Side-chain variants of a minibinder against a Streptomyces YciI family protein

Target, the YciI family protein: MKYLLMLHMDPAAWDTLADAAREELVQKHRAVHQTVAEAGELIAAHTLAHVSLSTVVRVRDGAVSLRDGPLLTSSIQLSGLYLIDCETVERAQELAALLSEARMPGLGIEVWPIMLPSGTER

Starting binder, 83 residues: GVEEIKRRFVDTSKETVELYNRFFKKHGIPKTAVLTVEGERMTVLANDGRSLVFDLNKIKDQDDAAAYTGYMMYSLYRLLLAN

The predicted pose of the binder on its target:
């Protein structure tokens, strides 16, 4: 089944990390990326630009309205994703638990099962 | 090889810096930044004199590139927007 691992970061939490801790965060991402790639489970890994560069699109009275994002104001901001195909949700949760964001106070990794229509199963 | 992976990492970082410059222009913020590469040294310099330096030798394969892209995107935010 496909799972989306949604990565978040809090600027205040990032600012408190020493350089060695930031490097450890990078190395854990490298290890997870390598693990899922070698297992043939990696569909995509993307880093997003900061949420302030996103755009909220609305249509009101037939007119398109644009404003700077994000849609929801939060100190905890979407920063990236892994899209993986693995056998169990438990494996996806185990991979997420290896990441530093899962251990940082007030942060975490969201693991979303992806439900696809049968027409996408070619 | 590794040189193409490094090139794509640099190109992604340049495009991100350009997104920030467009954001500043759109909002009338008197800030700009430029990304330059000399050898294995990638530097982003803001017009307020602050800079970010990244050692491209940290990128040895695609796993490194993926992992350091996250670091770079957040470091750019801290350099350009958060202060």
């Amino acid at each position: 089944m496909k799972y989306l691992l949604m990565l978040h970061m809090d600027p205040a939490a990032w600012d408190t990390l020493a350089d060695a801790a930031r490097e450890e965060l990078v190395q854990k991402h490298r290890a997870v990326h390598q693990t899922v790639a070698e297992a043939g489970e990696l569909i995509a890994a993307h880093t997003l630009a900061h949420v302030s560069l996103s755009t909220v699109v609305r249509v009101r009275d037939g007119a398109v309205s644009l404003r700077d994002g994000p849609l929801l104001t939060s100190s905890i901001q979407l920063s990236g994703l892994y899209l993986i195909d693995c056998e169990t949700v438990e494996r996806a949760q185990e991979l997420a638990a290896l990441l530093s964001e899962a251990r940082m106070p007030g942060l975490g990794i969201e693991v979303w099962p992806i439900m696809l229509p049968s027409g996408t199963e070619r | 090889g590794v040189e193409e992976i490094k090139r794509r990492f640099v190109d992604t970082s340049k495009e991100t810096v350009e997104l920030y410059n467009r954001f500043f222009k759109k909002h009338g913020i008197p800030k700009t930044a430029v990304l330059t590469v000399e050898g294995e040294r990638m530097t982003v310099l803001a017009n307020d004199g602050r800079s970010l330096v990244f050692d491209l030798n940290k990128i040895k394969d695609q796993d490194d590139a993926a992992a350091y892209t996250g670091y770079m995107m957040y470091s750019l935010y801290r350099l350009l927007l958060a202060n």

The site on the target combined a helical surface, including Trp14, Val26, Arg30 and His33, with a neighboring strand around Thr47. The binder's second helix lay across both, forming salt bridges from Asp61 (in the loop before it) and Asp64 to target Arg30, and from Arg78 to target Asp15. Its first helix reached target Leu53 and Asp68. All structures and binding outcomes here were predictions, with no experimental measurements behind them. Every edit was made to the binder's current lead, initially the starting design.

1. The edits p.Ala66Thr and p.Tyr68Phe were made together. Binder Ala66 had rested against target His33, while binder Tyr68 had touched target Val26 and hydrogen-bonded to target Glu23 and Gln27. Predicted affinity was far lower, and the pair was dropped. No reliable complex emerged. Losing the tyrosine hydroxyl may have cost its hydrogen bonds, but the effects of the two edits could not be separated.

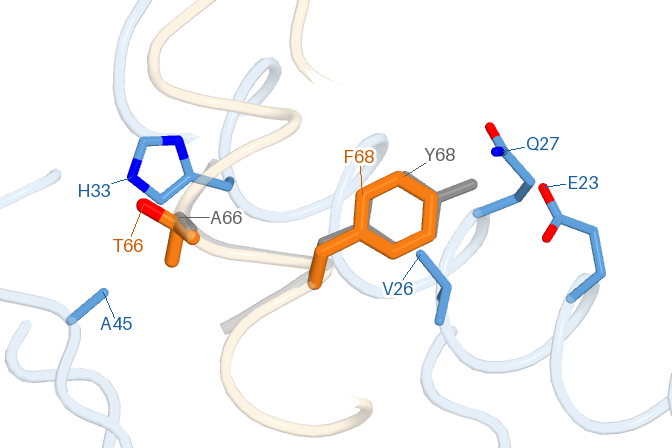
The edits p.Ala66Thr and p.Tyr68Phe, with old side chains in gray, new ones in orange, and target Glu23, Val26, Gln27, His33 and Ala45 in blue. Each close-up shows one of several predicted models, with close polar atoms joined by dashes; the text follows the consensus of the predictions, so the two can differ.

2. This trial combined p.Phe23Ala and p.Arg78Tyr. Binder Phe23 had contacted target Leu53, and Arg78 had lain against target Trp14 while pairing with Asp15. The combination was predicted to impair binding severely and was set aside. The binder could not be placed with confidence. A lost hydrophobic contact, a lost salt bridge or both could have contributed.

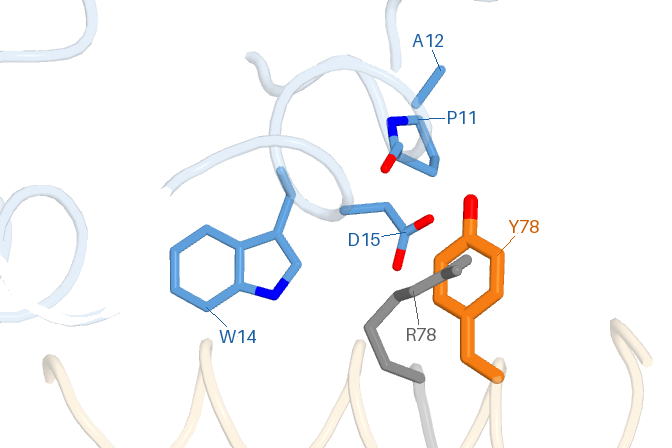
The edit p.Arg78Tyr beside target Pro11, Ala12, Trp14 and Asp15.

3. The edit p.Ala66Leu enlarged the methyl side chain that had touched target His33. It was computed to be unfavorable, so alanine stayed. There was no dependable structure to inspect, though the branched side chain may have fitted this surface poorly.

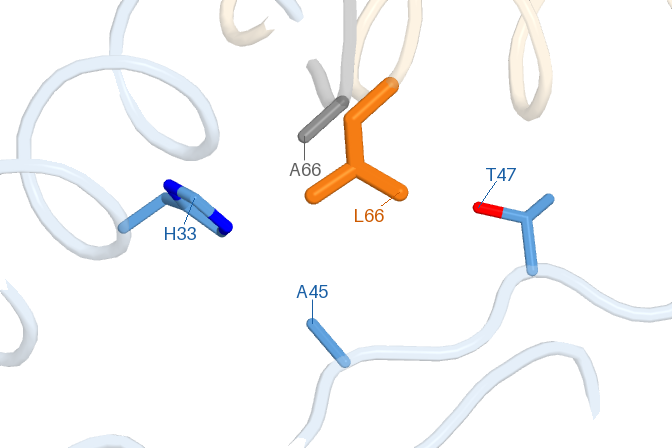
The edit p.Ala66Leu with target His33, Ala45 and Thr47.

4. With p.Tyr71Trp, a larger ring system replaced a tyrosine that had sat against target Trp14 and Val26. Predicted affinity was lower, and tyrosine was retained. The bound arrangement was uncertain, leaving crowding by the indole as only a possible reason.

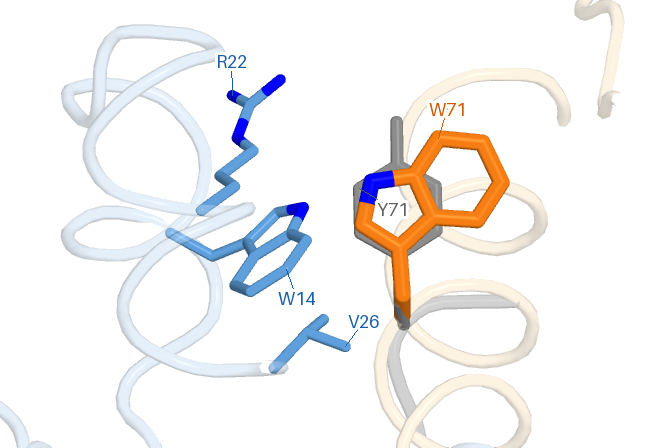
The edit p.Tyr71Trp near target Trp14, Arg22 and Val26.

5. The edit p.Tyr77Trp changed a residue in contact with target Pro11 and His50. It was computed to be neutral and was not adopted. Tryptophan kept both contacts and hydrogen-bonded to target His50. Elsewhere, binder Tyr74 gained a hydrogen bond to target Ser79 but left Pro11, and binder Gly70 lost its backbone hydrogen bond to target Thr47. Gains and losses may have cancelled.

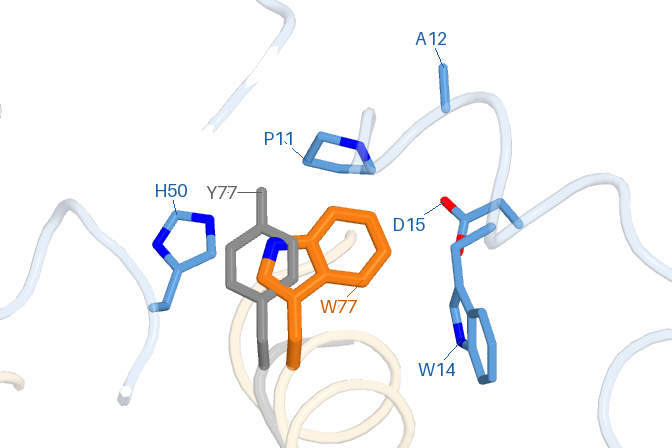
The edit p.Tyr77Trp among target Pro11, Trp14 and His50.

6. The edit p.Asp63Ser shortened a residue that had touched target Arg30 and Gln34 and hydrogen-bonded to His33. It was predicted to improve binding, and the variant became the current lead. Serine kept the bond to target His33, nestled against that ring and added a hydrogen bond to the backbone of target Gln34. Its small size probably let the hydroxyl approach the target helix closely.

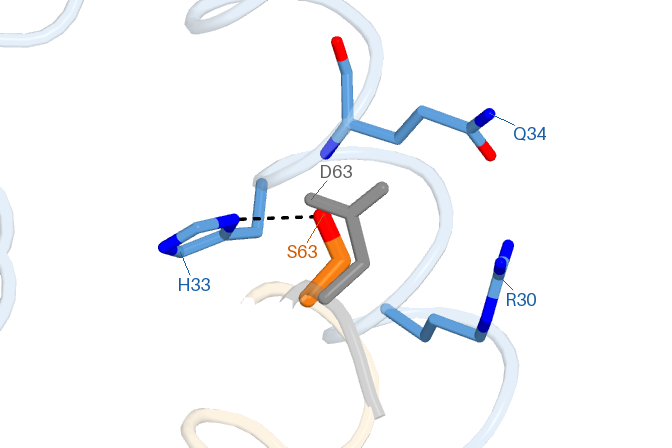
The edit p.Asp63Ser facing target Arg30, His33 and Gln34.

7. Next, p.Arg78Tyr was tried alone. Arginine had touched target Trp14 and paired with Asp15, while lying near the like charge of target Arg22. Predicted affinity was about the same, and arginine stayed. Tyrosine contacted target Pro11, Trp14 and Asp15 and hydrogen-bonded to the backbone of Pro11 and Ala12, perhaps making up for the salt bridge. This suggested that p.Phe23Ala had been the costlier edit in trial 2, although the backgrounds differed.

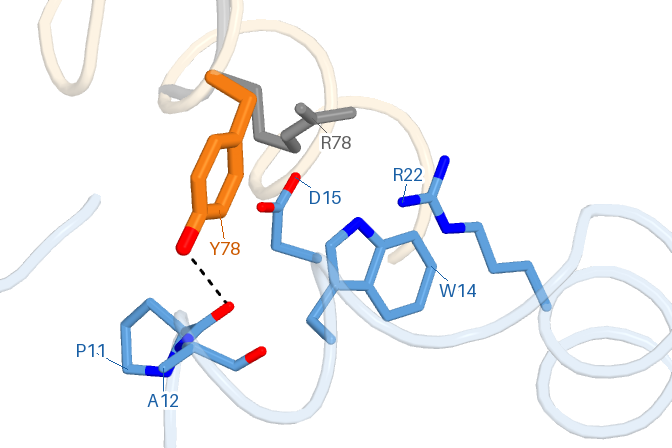
The edit p.Arg78Tyr with target Pro11, Ala12, Trp14, Asp15 and Arg22.

8. The edit p.Tyr74Pro removed an aromatic ring that had leaned on target Met9 and Trp14. Predicted binding was essentially unchanged, and the current lead stood. Proline reached only target Trp14, and the backbone bond from binder Gly70 to target Thr47 disappeared. Proline usually strains a helix, and the contacts did not explain this tolerance.

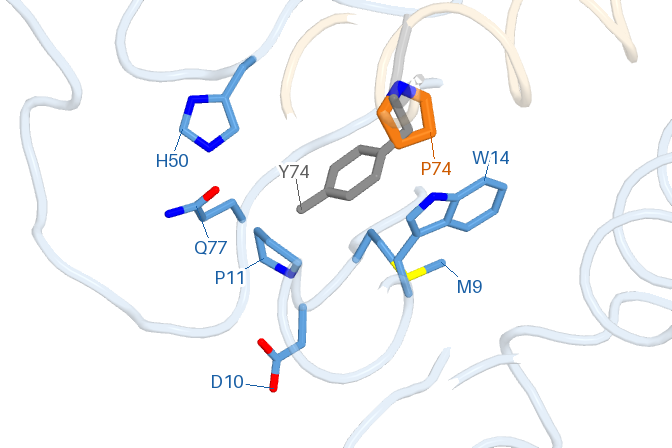
The edit p.Tyr74Pro near target Met9, Pro11, Trp14 and His50.

9. In p.Ser63Glu, a longer, acidic residue replaced the serine that had hydrogen-bonded to target His33 and the Gln34 backbone. The edit was computed to be unfavorable and was discarded. Glutamate touched target Arg30, His33 and Gln34 but made neither bond, which likely mattered. Binder Met73 gained contact with target His50, while binder Gly70 lost its bond to target Thr47.

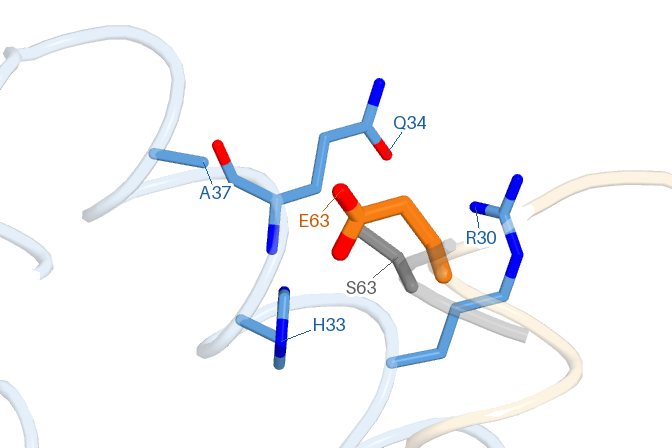
The edit p.Ser63Glu beside target Arg30, His33, Gln34 and Ala37.

10. The edit p.Ala66Phe put an aromatic ring where alanine had touched only target His33. Predicted affinity was higher, and Phe66 joined Ser63 in the current lead. The ring spanned target His33, Ala45, His46 and Tyr82, apparently outweighing the loss of the bond from binder Gly70 to target Thr47. Given the result with leucine, albeit on an earlier background, a flat aromatic shape seemed to matter more than bulk.

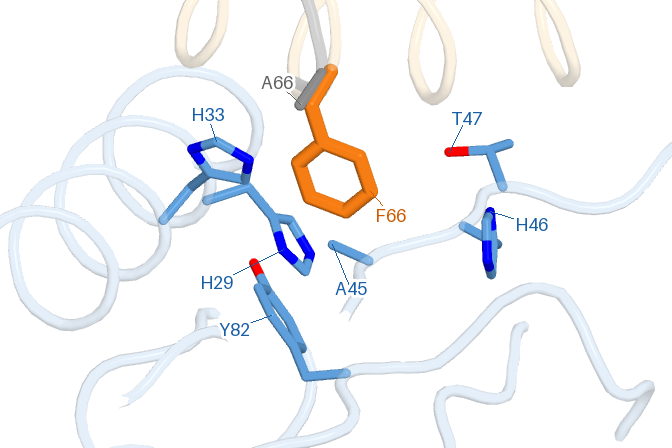
The edit p.Ala66Phe among target His33, Ala45, His46 and Tyr82.

11. The edits p.Gln62Leu and p.Arg78Pro came as a pair. Binder Gln62 had only grazed target His33, and Arg78 had formed a salt bridge with target Asp15. Together they were predicted to impair binding, and neither was kept. Leucine remained peripheral, and proline touched target Asp15 without pairing charges. Binder Lys58 gained a salt bridge to target Glu23, and binder Tyr74 a backbone hydrogen bond to target Trp14. Proline may have offered less compensation than tyrosine at position 78, but neither edit was isolated.

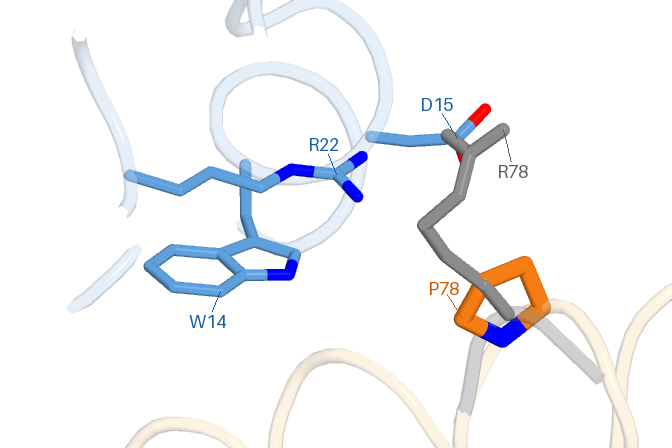
The edit p.Arg78Pro with target Trp14, Asp15 and Arg22.

12. The edit p.Phe23Tyr added a hydroxyl to the ring lying on target Leu53. It was computed to make little difference, so phenylalanine remained. Tyrosine made the same contact, suggesting that the shared ring was what counted.

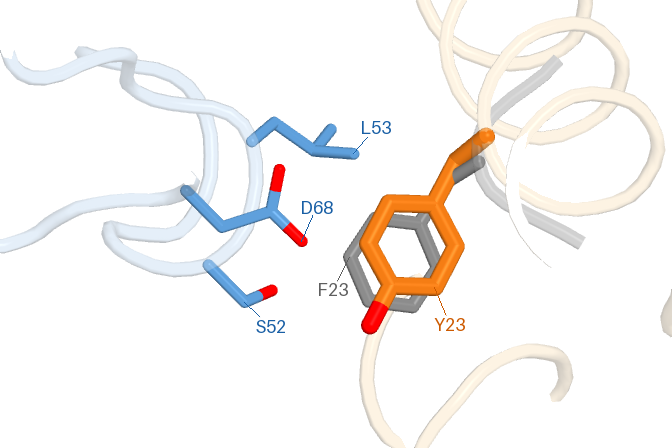
The edit p.Phe23Tyr near target Ser52, Leu53 and Asp68.

13. Here p.Phe23Tyr was combined with p.Tyr74Pro. Binder Phe23 had touched target Leu53, and Tyr74 had touched target Met9, Trp14 and Ser79. Predicted affinity stayed about level, and the pair was not carried forward. The contact with target Leu53 persisted, proline met only target Trp14, and binder Tyr77 lost target Pro11. The ring at position 74 again appeared dispensable.

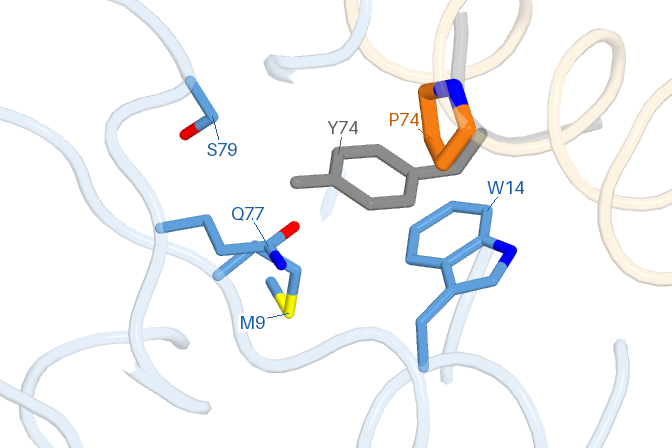
The edit p.Tyr74Pro beside target Met9, Trp14, Gln77 and Ser79.

14. The edit p.Ser63Gln placed a neutral amide where serine had bonded to target His33 and the Gln34 backbone. Predicted affinity was lower, and serine was retained. Glutamine still touched target Arg30, His33 and Gln34 but lost both hydrogen bonds. Contacts also shifted elsewhere, including a new salt bridge from binder Lys58 to target Glu23. The resemblance to glutamate pointed to length, more than charge, as the likely problem.

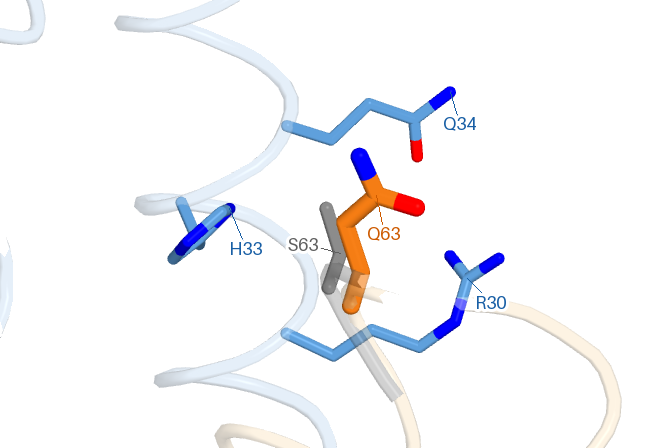
The edit p.Ser63Gln facing target Arg30, His33 and Gln34.

15. With p.Ala67Tyr, a large ring replaced a methyl group set against target Val26, His29 and Arg30. The edit was computed to be unfavorable and was dropped. Tyrosine kept the first two contacts, but binder Ser63 lost both hydrogen bonds. On the first helix, binder Phe23 gave way to Leu19 against target Leu53, and binder Tyr20 bonded to target Ser52. The added bulk probably shifted the whole binder.

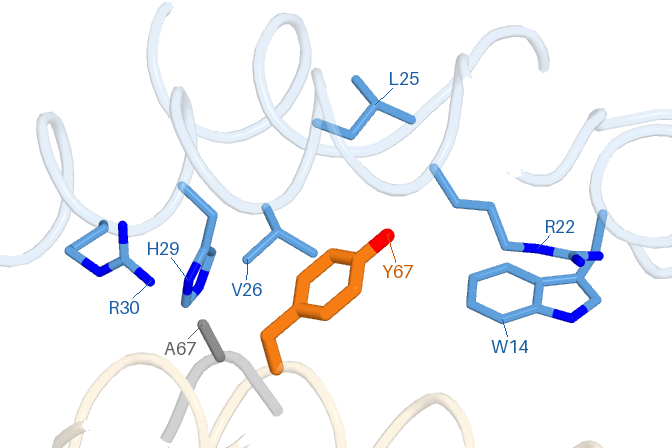
The edit p.Ala67Tyr among target Leu25, Val26, His29 and Arg30.

16. The edits p.Tyr74Arg and p.Ser75Glu introduced adjacent opposite charges. Binder Tyr74 had contacted target Met9, Trp14 and Ser79, whereas Ser75 had lacked a consistent target partner. The pair was predicted to improve binding, and both entered the current lead. Arginine lay along target Met9 and Trp14, and glutamate hydrogen-bonded to that tryptophan. A carboxylate suits the indole NH, which offered a plausible reason, though neither edit could be credited alone.

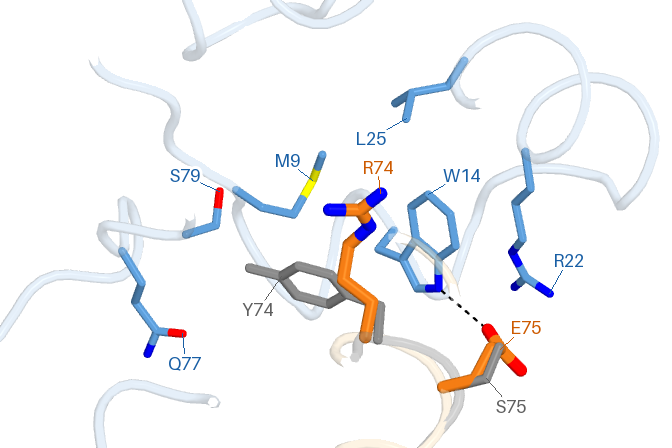
The edits p.Tyr74Arg and p.Ser75Glu with target Met9, Trp14, Arg22 and Ser79.

17. The edit p.Leu19Val shortened a first-helix residue that had only brushed target Leu53. Predicted affinity was lower, and leucine stayed. Valine made fuller contact with target Leu53, so the contacts did not account for the result. Its weaker preference for helices may have played a part.

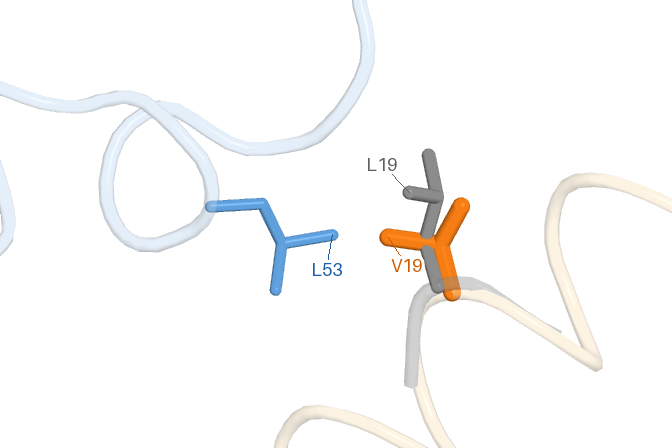
The edit p.Leu19Val beside target Leu53.

The best design of the series came from trial 16 and carried p.Asp63Ser, p.Ala66Phe, p.Tyr74Arg and p.Ser75Glu. Its predicted affinity was far higher than that of the start, and its interface was modelled with confidence.

Final binder: GVEEIKRRFVDTSKETVELYNRFFKKHGIPKTAVLTVEGERMTVLANDGRSLVFDLNKIKDQSDAFAYTGYMMRELYRLLLAN

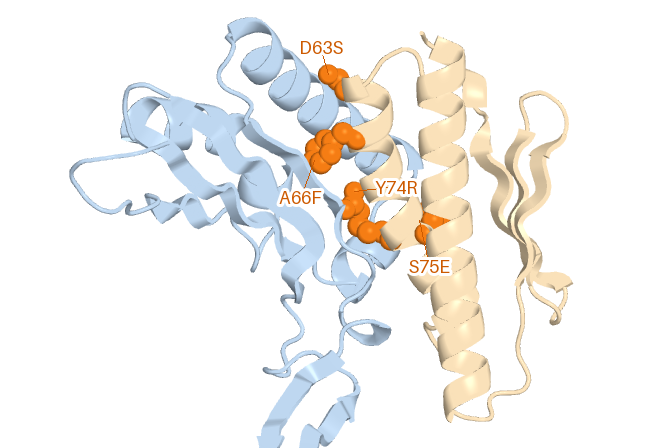
The whole final complex, with the target in pale blue, the binder in pale orange and the side chains that differ from the start as orange spheres.

Against this target, the predictions favored an interface carried mainly by the binder's second helix. They preferred a short hydrogen-bonding serine at position 63 for target His33 and Gln34, an aromatic ring at 66 reaching target His46 and Tyr82, and a small residue at 67. Binder Arg74 and Glu75 were favored as a pair beside target Trp14, and tyrosine was preferred to tryptophan at 71. Binder position 23 accepted phenylalanine or tyrosine against target Leu53, position 77 tyrosine or tryptophan, and position 78 arginine or tyrosine. The best design also kept the hydrogen bonds of binder Tyr68 and the salt bridges to target Arg30, though these were never tested alone.

The predictions argued against longer polar side chains at binder position 63, leucine at 66, a bulky ring at 67 and valine at 19. They also disfavored three pairs whose members' shares remained uncertain: p.Ala66Thr with p.Tyr68Phe and p.Phe23Ala with p.Arg78Tyr, both strongly, and p.Gln62Leu with p.Arg78Pro.